Biochemist: The target is the ferric uptake regulation protein from Nitrosomonadaceae.

Target sequence: MERNTRQRNAILGVITEAGRPLSTQEILVEGQAAVPSLSIATVYRTLKDLITEGWIVPVKLPGEADRYELTKLGKHYHFKCSSCSKVFDIHERIKNNNLPAPADFIVESYDLILYGRCSECVPKPGGTEPGVAKHLV

Starting minibinder sequence: MKIRLEKLGDKEVKIEIEPDDEKYGNLKAEHFVDGDKLFVLLKGKDEKYLREALEELKKAVKEFIKKEGLKLDFPDSAFMFIN

Predicted complex (target, then binder):
Amino acid sequence: MERNTRQRNAILGVITEAGRPLSTQEILVEGQAAVPSLSIATVYRTLKDLITEGWIVPVKLPGEADRYELTKLGKHYHFKCSSCSKVFDIHERIKNNNLPAPADFIVESYDLILYGRCSECVPKPGGTEPGVAKHLV
Amino acid sequence: MKIRLEKLGDKEVKIEIEPDDEKYGNLKAEHFVDGDKLFVLLKGKDEKYLREALEELKKAVKEFIKKEGLKLDFPDSAFMFIN
């Protein structure tokens, strides 16, 4: 238990500071800054323990390896960048009257995953490609 | 609620929380240090009270770090969990 405390703190600290869901490889690389000997096996074991304790949750994306983020207050959704594969949080929701549901159906919940290019991966301003509004991604 | 803070070393603090009524009675806190950074995580049942507790705790810890000369950074983001 005590021999794992430094490793656990490094992993949880990395996830905490990221402010977005991280892959196990991202966690490994960032955690190795504090614990150079950190192994991927330790990352997996630690993530399992942190999930059981309720501090983090897996983020499930179709066809993707899981990402991991802190358990948060409130519902939020996800954006996956197709260029860099990073996953980001979306905190805005679709208003109920804008959900595309069949007539006379009551929507009780939904999930939202957007796919596209993040701000680091879009072409720089001044290009010849008119595109989506600047505030969309 | 009552917050107890104790300096245990230049980079080590003890944080204890005592709820003063039942609305805070299930509040749990975990804190840890990684490098020079202090992290504080809270878990509770009620979002409103959890946010209030977190704001109070952040102020107390930040003031304590400054007052006692602790060599710790306290990250900008604060963390709350509903259980």
């Amino acid at each position: 238990m005590e021999r794992n405390t430094r490793q656990r703190n490094a992993i949880l600290g990395v996830i905490t500071e990221a402010g977005r869901p991280l892959s196990t490889q991202e966690i490994l690389v960032e955690g190795q800054a504090a614990v150079p000997s950190l192994s991927i096996a330790t990352v997996y074991r630690t993530l399992k323990d942190l999930i059981t304790e309720g501090w983090i949750v897996p983020v499930k994306l179709p066809g993707e390896a899981d990402r991991y983020e802190l358990t948060k207050l409130g519902k939020h959704y996800h954006f996956k960048c197709s260029s860099c594969s990073k996953v980001f949080d979306i905190h805005e929701r679709i208003k109920n009257n804008n959900l595309p549901a069949p007539a006379d159906f009551i929507v009780e919940s939904y999930d939202l995953i957007l796919y596209g290019r993040c701000s680091e991966c879009v072409p720089k301003p001044g290009g010849t490609e008119p595109g989506v509004a600047k505030h969309l991604v | 609620m009552k917050i107890r803070l104790e300096k245990l070393g230049d980079k080590e603090v003890k944080i204890e929380i005592e709820p003063d009524d039942e609305k805070y009675g299930n509040l749990k806190a975990e804190h840890f240090v990684d490098g020079d950074k202090l992290f504080v995580l809270l878990k509770g049942k009620d979002e409103k009270y959890l946010r209030e507790a977190l704001e109070e705790l952040k102020k107390a810890v930040k003031e304590f770090i400054k007052k006692e000369g602790l060599k710790l950074d306290f990250p900008d983001s604060a963390f709350m969990f509903i259980n």

All structures and binding outcomes discussed here are computed predictions, not measurements.

How does the first candidate fare, with binder mutations D34A in strand 3 and K43R in strand 4?

Structural biologist: It ranks higher than the starting design and becomes the baseline. A34, like the aspartate, only grazes target N9 and A10. R43 still rests on target W55 but lacks the lysine's hydrogen bond to the target's E53 backbone, and binder L50 loses touch with target L73. The contacts don't explain the gain.

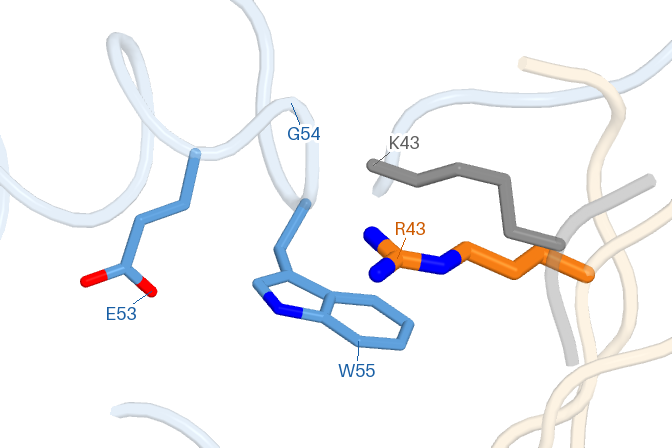
K43R beside target E53, G54 and W55, with the old side chain gray, the new one orange and target residues blue. These views use one predicted model apiece and draw its polar contacts as dashes; the description keeps to bonds found in a majority of the models.

Biochemist: What about K37R in strand 4, together with the reversal R43K?

Structural biologist: Predicted affinity falls, so the baseline stays. Binder K37 forms a salt bridge with target E17, whereas R37 merely lies against it. The restored K43 has no steady partner where arginine touched target W55, and the binder shifts. Either loss could matter.

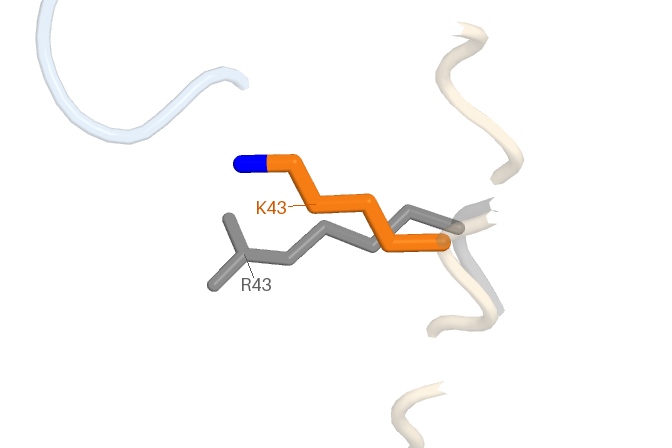
R43K, with the old binder laid onto the new pose and no target residue near enough to draw.

Biochemist: And A34V with F81Y, in strand 5?

Structural biologist: This pair is predicted to be helpful, and both are carried forward. Valine settles against target N9 and A10, which alanine hardly reaches, so its branched side chain may fit that helix surface better. Binder position 81 trades target W55, T71 and K72 for L73, which binder L50 also touches again. Neither mutation can be credited alone.

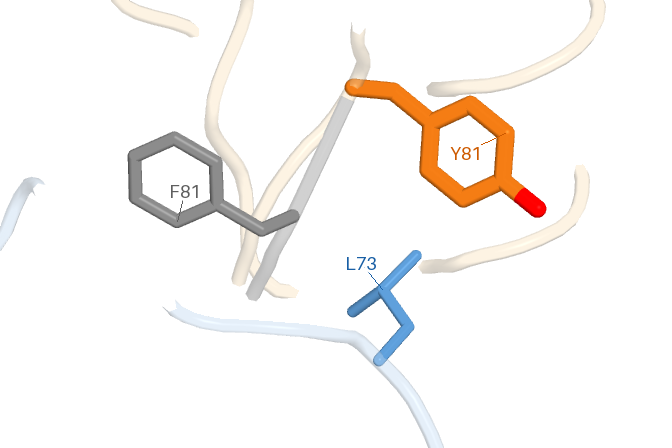
F81Y near target L73, with the old binder laid onto the new pose.

Biochemist: Staying in strand 5, what do M80Q and I82V do?

Structural biologist: They come out ahead in the prediction and join the baseline. Q80 keeps methionine's contact with target L70 and adds T16, a plausible neighbor for a polar side chain. V82 retains target W55 and T71 and, though smaller, adds L70. Elsewhere, binder S77 gains a hydrogen bond to target E17, while binder L50 leaves target L73. Binder E30 is also no longer close to target E53, which may ease repulsion between the acids.

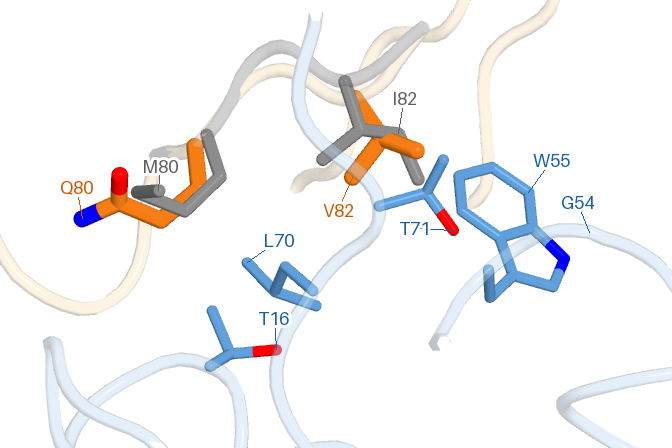
I82V and M80Q with target T16, G54, W55, L70 and T71.

Biochemist: What happens with L42R in strand 4 and Q80A?

Structural biologist: The candidate ranks far lower, with no reliable placement on the target, and is dropped. Alanine would give up much of Q80's reach toward target T16 and L70. Binder L42 only brushes target W55, so a charge there might instead disturb the binder's own fold.

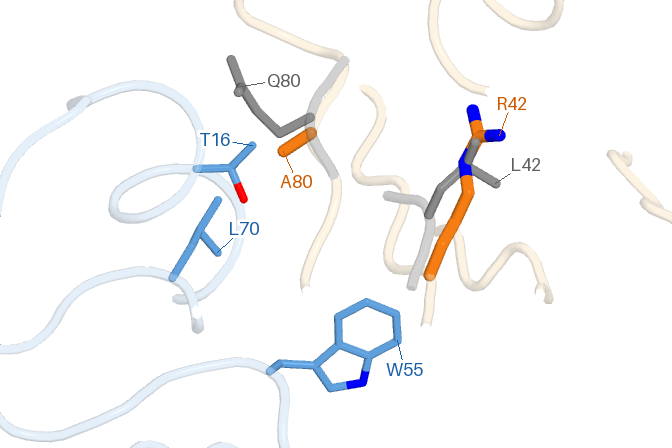
Q80A and L42R laid onto the earlier pose, near target T16, W55 and L70.

Biochemist: How about K37Y with V82M?

Structural biologist: They are computed to be strongly unfavorable, leaving the baseline as it is. No trustworthy complex emerges, so I can only reason from the old contacts. Tyrosine cannot replace K37's salt bridge to target E17, and methionine may be too long for V82's place among target W55, L70 and T71.

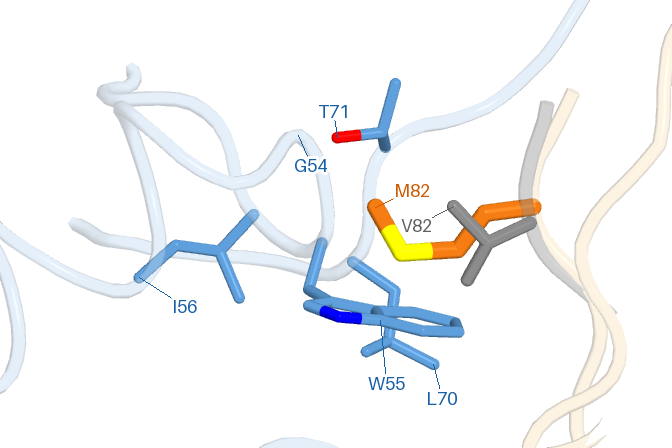
V82M superimposed on the earlier pose, with target G54, W55, I56, L70 and T71.

Biochemist: Suppose the mutations are K37F and F39M, both in strand 4?

Structural biologist: Predicted affinity falls sharply, the binder's position becomes uncertain, and neither is kept. Again the positive charge facing target E17 disappears. Binder F39 lies across target G13, T16 and E17. Glycine leaves room for a flat ring against a helix, and flexible methionine may cover that space less well.

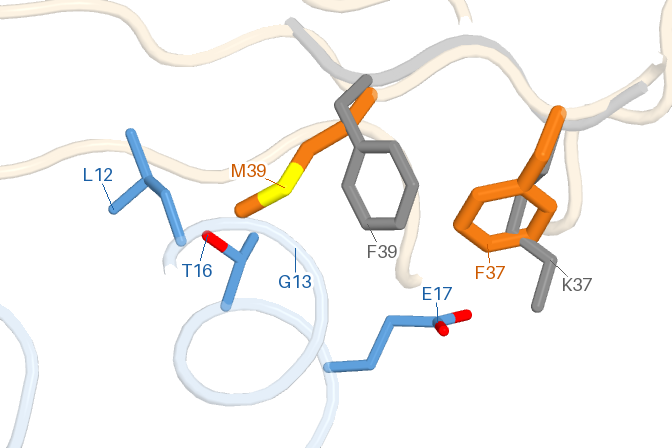
F39M and K37F laid onto the earlier pose, beside target L12, G13, T16 and E17.

Biochemist: What comes of L41D in strand 4, plus V82T?

Structural biologist: That candidate comes out far behind in the prediction and is set aside, with no dependable binding mode. In the baseline, binder L41 nestles against target L12, T16 and W55. Burying an aspartate in this largely nonpolar patch would probably be costly. Threonine keeps valine's shape but would bring a hydroxyl toward target W55 and L70.

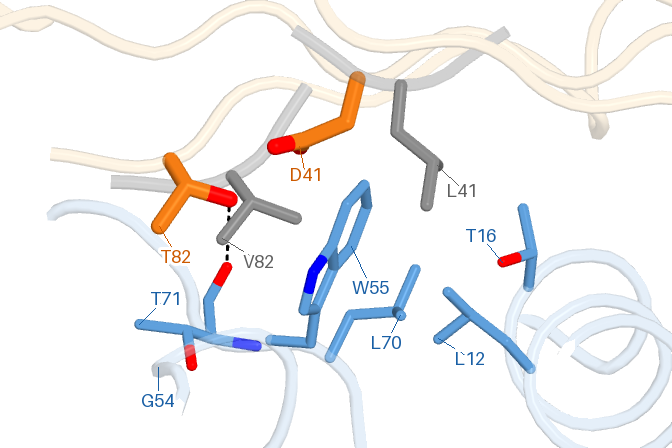
V82T and L41D with target L12, T16, W55, L70 and T71.

Biochemist: And two asparagines, F32N in strand 3 and Y81N?

Structural biologist: They are predicted to be very harmful, with no convincing docked arrangement, so the baseline holds. Binder F32 covers target N9, L12 and G13, which a small polar amide is unlikely to manage. Y81 only skims target T71 in this baseline, making F32N the likelier cause, although the pair doesn't isolate it.

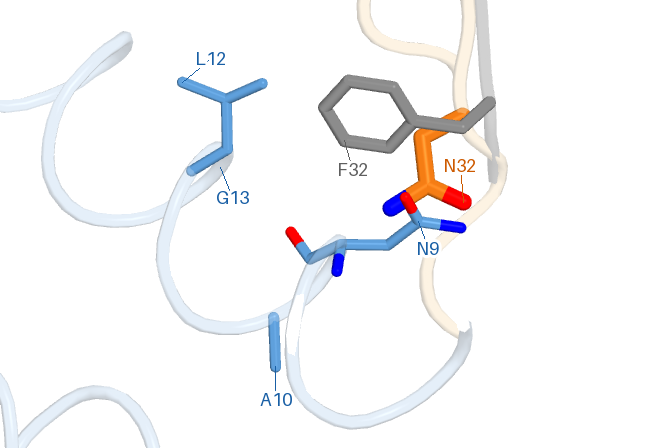
F32N overlaid on the earlier pose, near target N9, A10, L12 and G13.

Biochemist: What if two side chains are shortened, with E30D in strand 3 and V82A?

Structural biologist: The pair is predicted to be harmless, ranking about level, and the baseline is retained. D30 keeps the salt bridge to target R8 and still touches W55, though without the hydrogen bond. A82 holds target W55 and T71 but loses L70. Binder R43 also loses its hydrogen bond to the target's E53 backbone, which is present in the current baseline. Those particular interactions appear dispensable here.

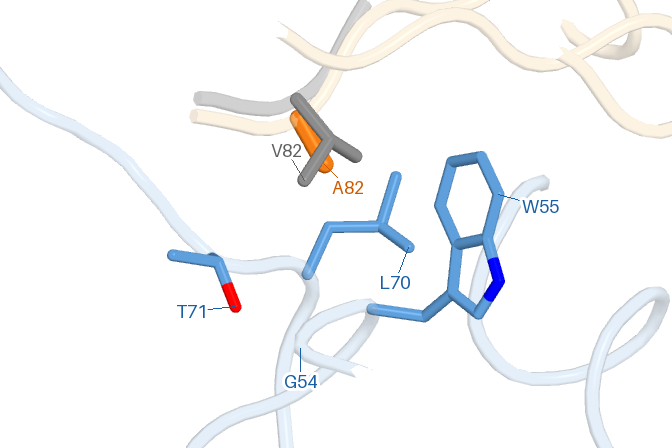
V82A beside target G54, W55, L70 and T71.

Biochemist: How does F32Y do alongside the loop mutation A78L?

Structural biologist: It ranks far below the baseline and is discarded, as the binder cannot be placed with any certainty. Tyrosine keeps F32's ring, but its hydroxyl may not fit near target L12 and G13. Binder A78 sits at the fringe of target T16 and E17, where leucine could cause crowding.

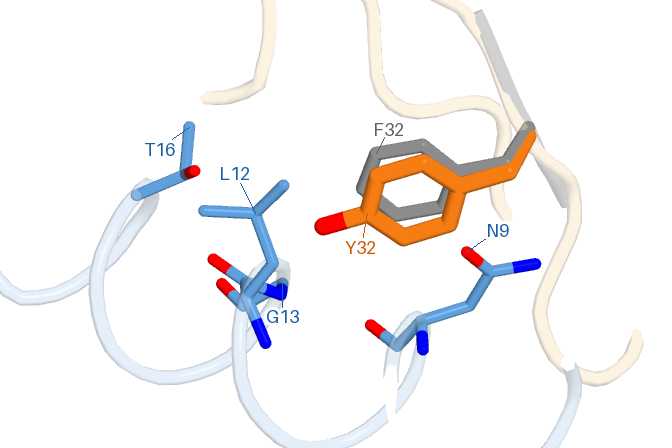
F32Y laid onto the earlier pose, with target N9, L12, G13 and T16.

Biochemist: And F32A with E47D, in helix 1?

Structural biologist: Predicted affinity falls steeply, so neither is adopted, and the modelled complex is too doubtful to read. Alanine removes the ring that covers target N9, L12 and G13, probably leaving a gap. Aspartate may also fall short of target L73, which binder E47 touches.

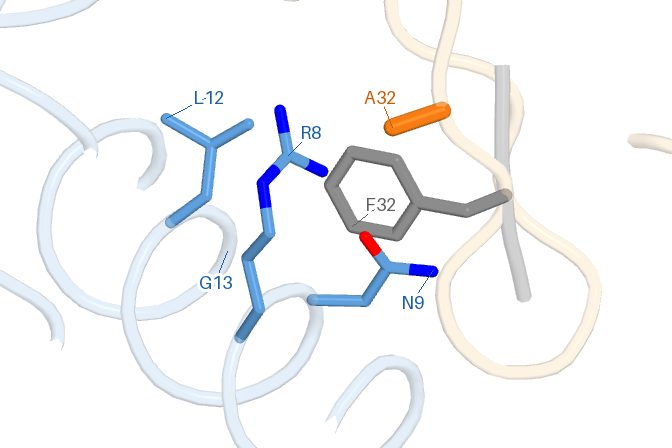
F32A near target R8, N9, L12 and G13.

Biochemist: What is the outcome for F39Q and L41H?

Structural biologist: They are computed to be highly unfavorable, with no settled pose, and the baseline stands. Binder F39 and L41 are neighbors on one face of strand 4, together covering target L12, G13, T16, E17 and W55. Making both more polar plausibly undermines the hydrophobic center of the interface.

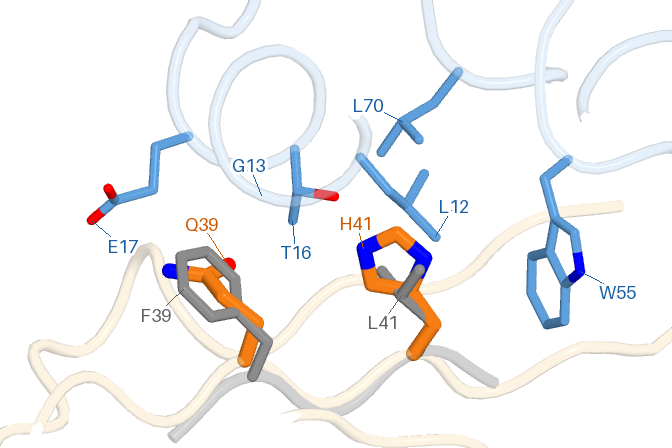
L41H and F39Q superimposed on the earlier pose, with target L12, G13, T16, E17, W55 and L70.

Biochemist: Where does V34N with Q80P land?

Structural biologist: It ranks lower and isn't carried forward. N34 still meets target N9 and A10, and P80 still meets target T16 and L70. However, binder L41 loses target T16, and binder E30 again approaches the like charge of target E53. Proline lacks a backbone amide hydrogen and may distort its strand, but asparagine could contribute too.

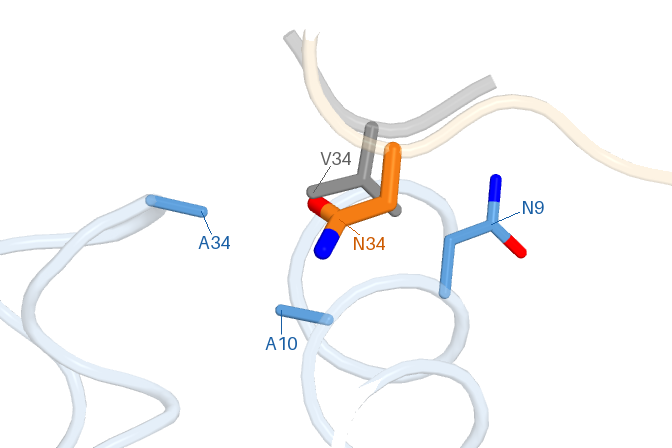
V34N beside target N9, A10 and A34.

Biochemist: What about E30P and F32W together in strand 3?

Structural biologist: These come out far behind in the prediction, without a credible bound structure, and are left out. Proline cannot reproduce E30's salt bridge to target R8 or its hydrogen bond to target W55, and it may bend the strand. Tryptophan could be too bulky for F32's seat over target G13.

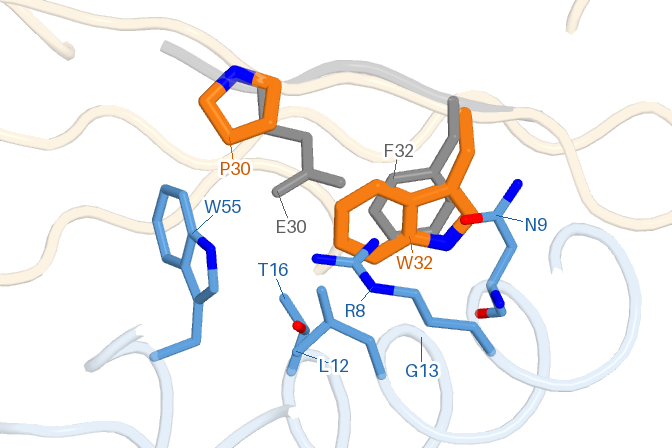
F32W and E30P laid onto the earlier pose, near target R8, N9, L12, G13, T16 and W55.

Biochemist: How do the loop mutations S77N and N83T compare with the baseline?

Structural biologist: They are predicted to be harmful, so S77 and N83 stay. Serine's hydrogen bond to target E17 gives way to one from asparagine to that residue's backbone. T83 still touches target L73 but loses the backbone-to-backbone hydrogen bond with target T71. Threonine's branching may alter how the binder's tail lies, though either change could be responsible.

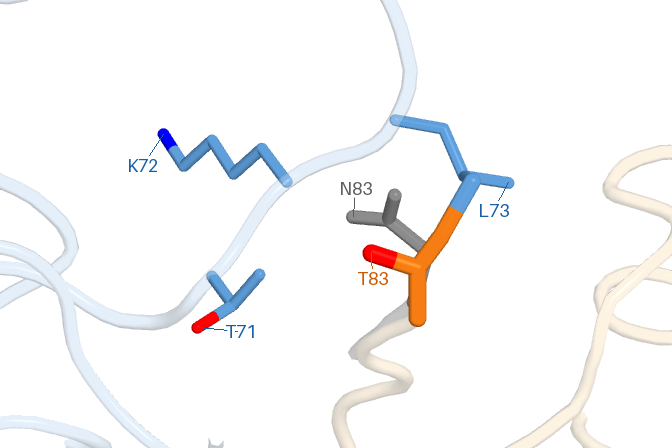
N83T with target T71, K72 and L73.

Biochemist: And S77E with the reversal V82I?

Structural biologist: Predicted affinity falls, and the baseline is unchanged. E77 lies against target E17 without serine's hydrogen bond, placing two acids together. I82 touches target W55, L70 and T71 just as valine does. The contacts therefore point toward S77E, without excluding a cost from isoleucine's extra bulk.

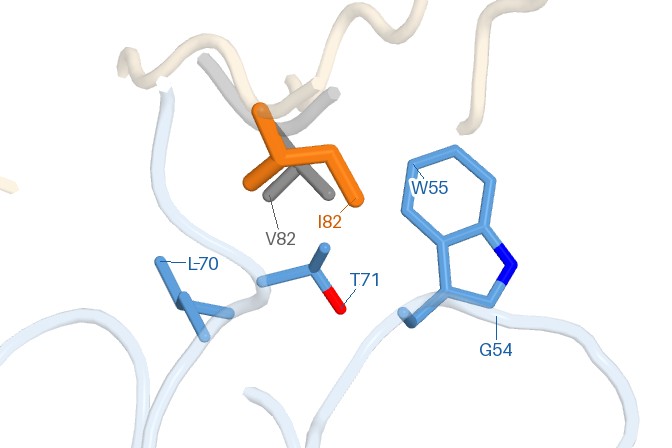
V82I near target G54, W55, L70 and T71.

Biochemist: What do L41Y and N83S give?

Structural biologist: The candidate ranks about the same and doesn't replace the baseline. Y41 keeps leucine's contacts with target L12, T16 and W55 and adds a hydrogen bond to T16. S83 preserves the backbone bond to target T71 and adds a hydrogen bond to the target's L73 backbone. Meanwhile, binder E30 loses its salt bridge to target R8 and hydrogen bond to target W55, and binder F32 leaves target G13. The gains and losses may cancel.

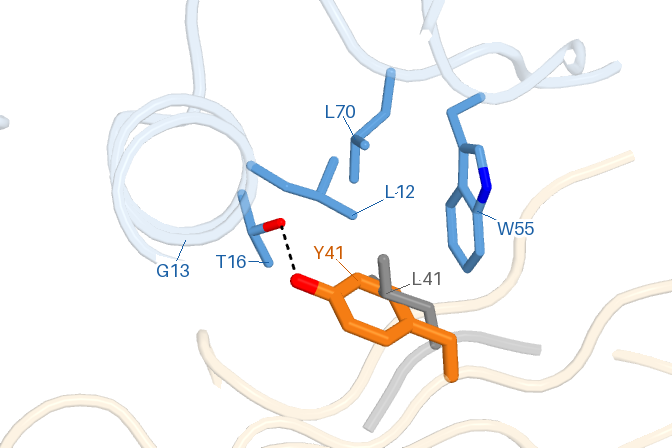
L41Y among target L12, G13, T16, W55 and L70.

Biochemist: Which design is best overall?

Structural biologist: The fourth candidate, which ranks far higher than the start. Relative to that sequence, it carries D34V, K43R, M80Q, F81Y and I82V, and its interface is predicted with confidence.

Final sequence: MKIRLEKLGDKEVKIEIEPDDEKYGNLKAEHFVVGDKLFVLLRGKDEKYLREALEELKKAVKEFIKKEGLKLDFPDSAFQYVN

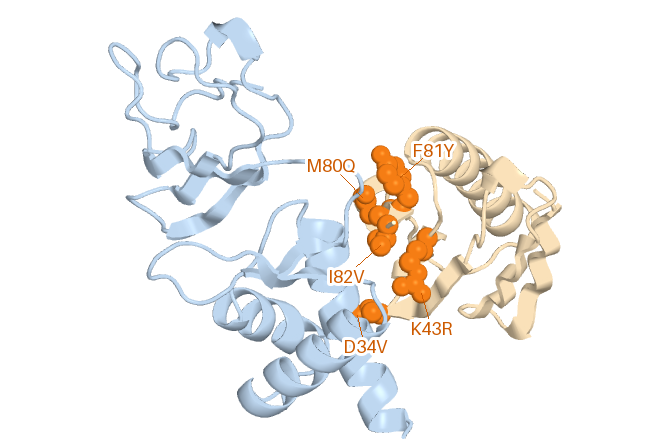
The whole final complex, with the target pale blue, the binder pale orange and side chains that differ from the start as orange spheres.

Biochemist: So what does this target want from a binder?

Structural biologist: The predictions favor a hydrophobic sheet face against target L12, G13, T16 and W55, built from binder F32, F39 and L41. Every candidate replacing F32 or F39 ranks far lower, even with another aromatic residue at 32, while tyrosine appears tolerable at 41. Compact side chains suit the flanks: valine at binder 34 against target N9 and A10, and valine or alanine at binder 82 against target W55 and T71.

Around that center, they favor complementary polar groups. Binder K37 and S77 engage target E17, an acid at binder 30 faces target R8, and binder Q80 spans target T16 and L70. Binder R43 rests on target W55, and the backbone at binder 83 pairs with target T71.

They disfavor aspartate or histidine at binder 41, aromatic replacements for K37, an acid at 77, proline in the contacting strands and, possibly, side chains larger than valine at 82. Because the mutations come in pairs, each single-position preference remains an inference.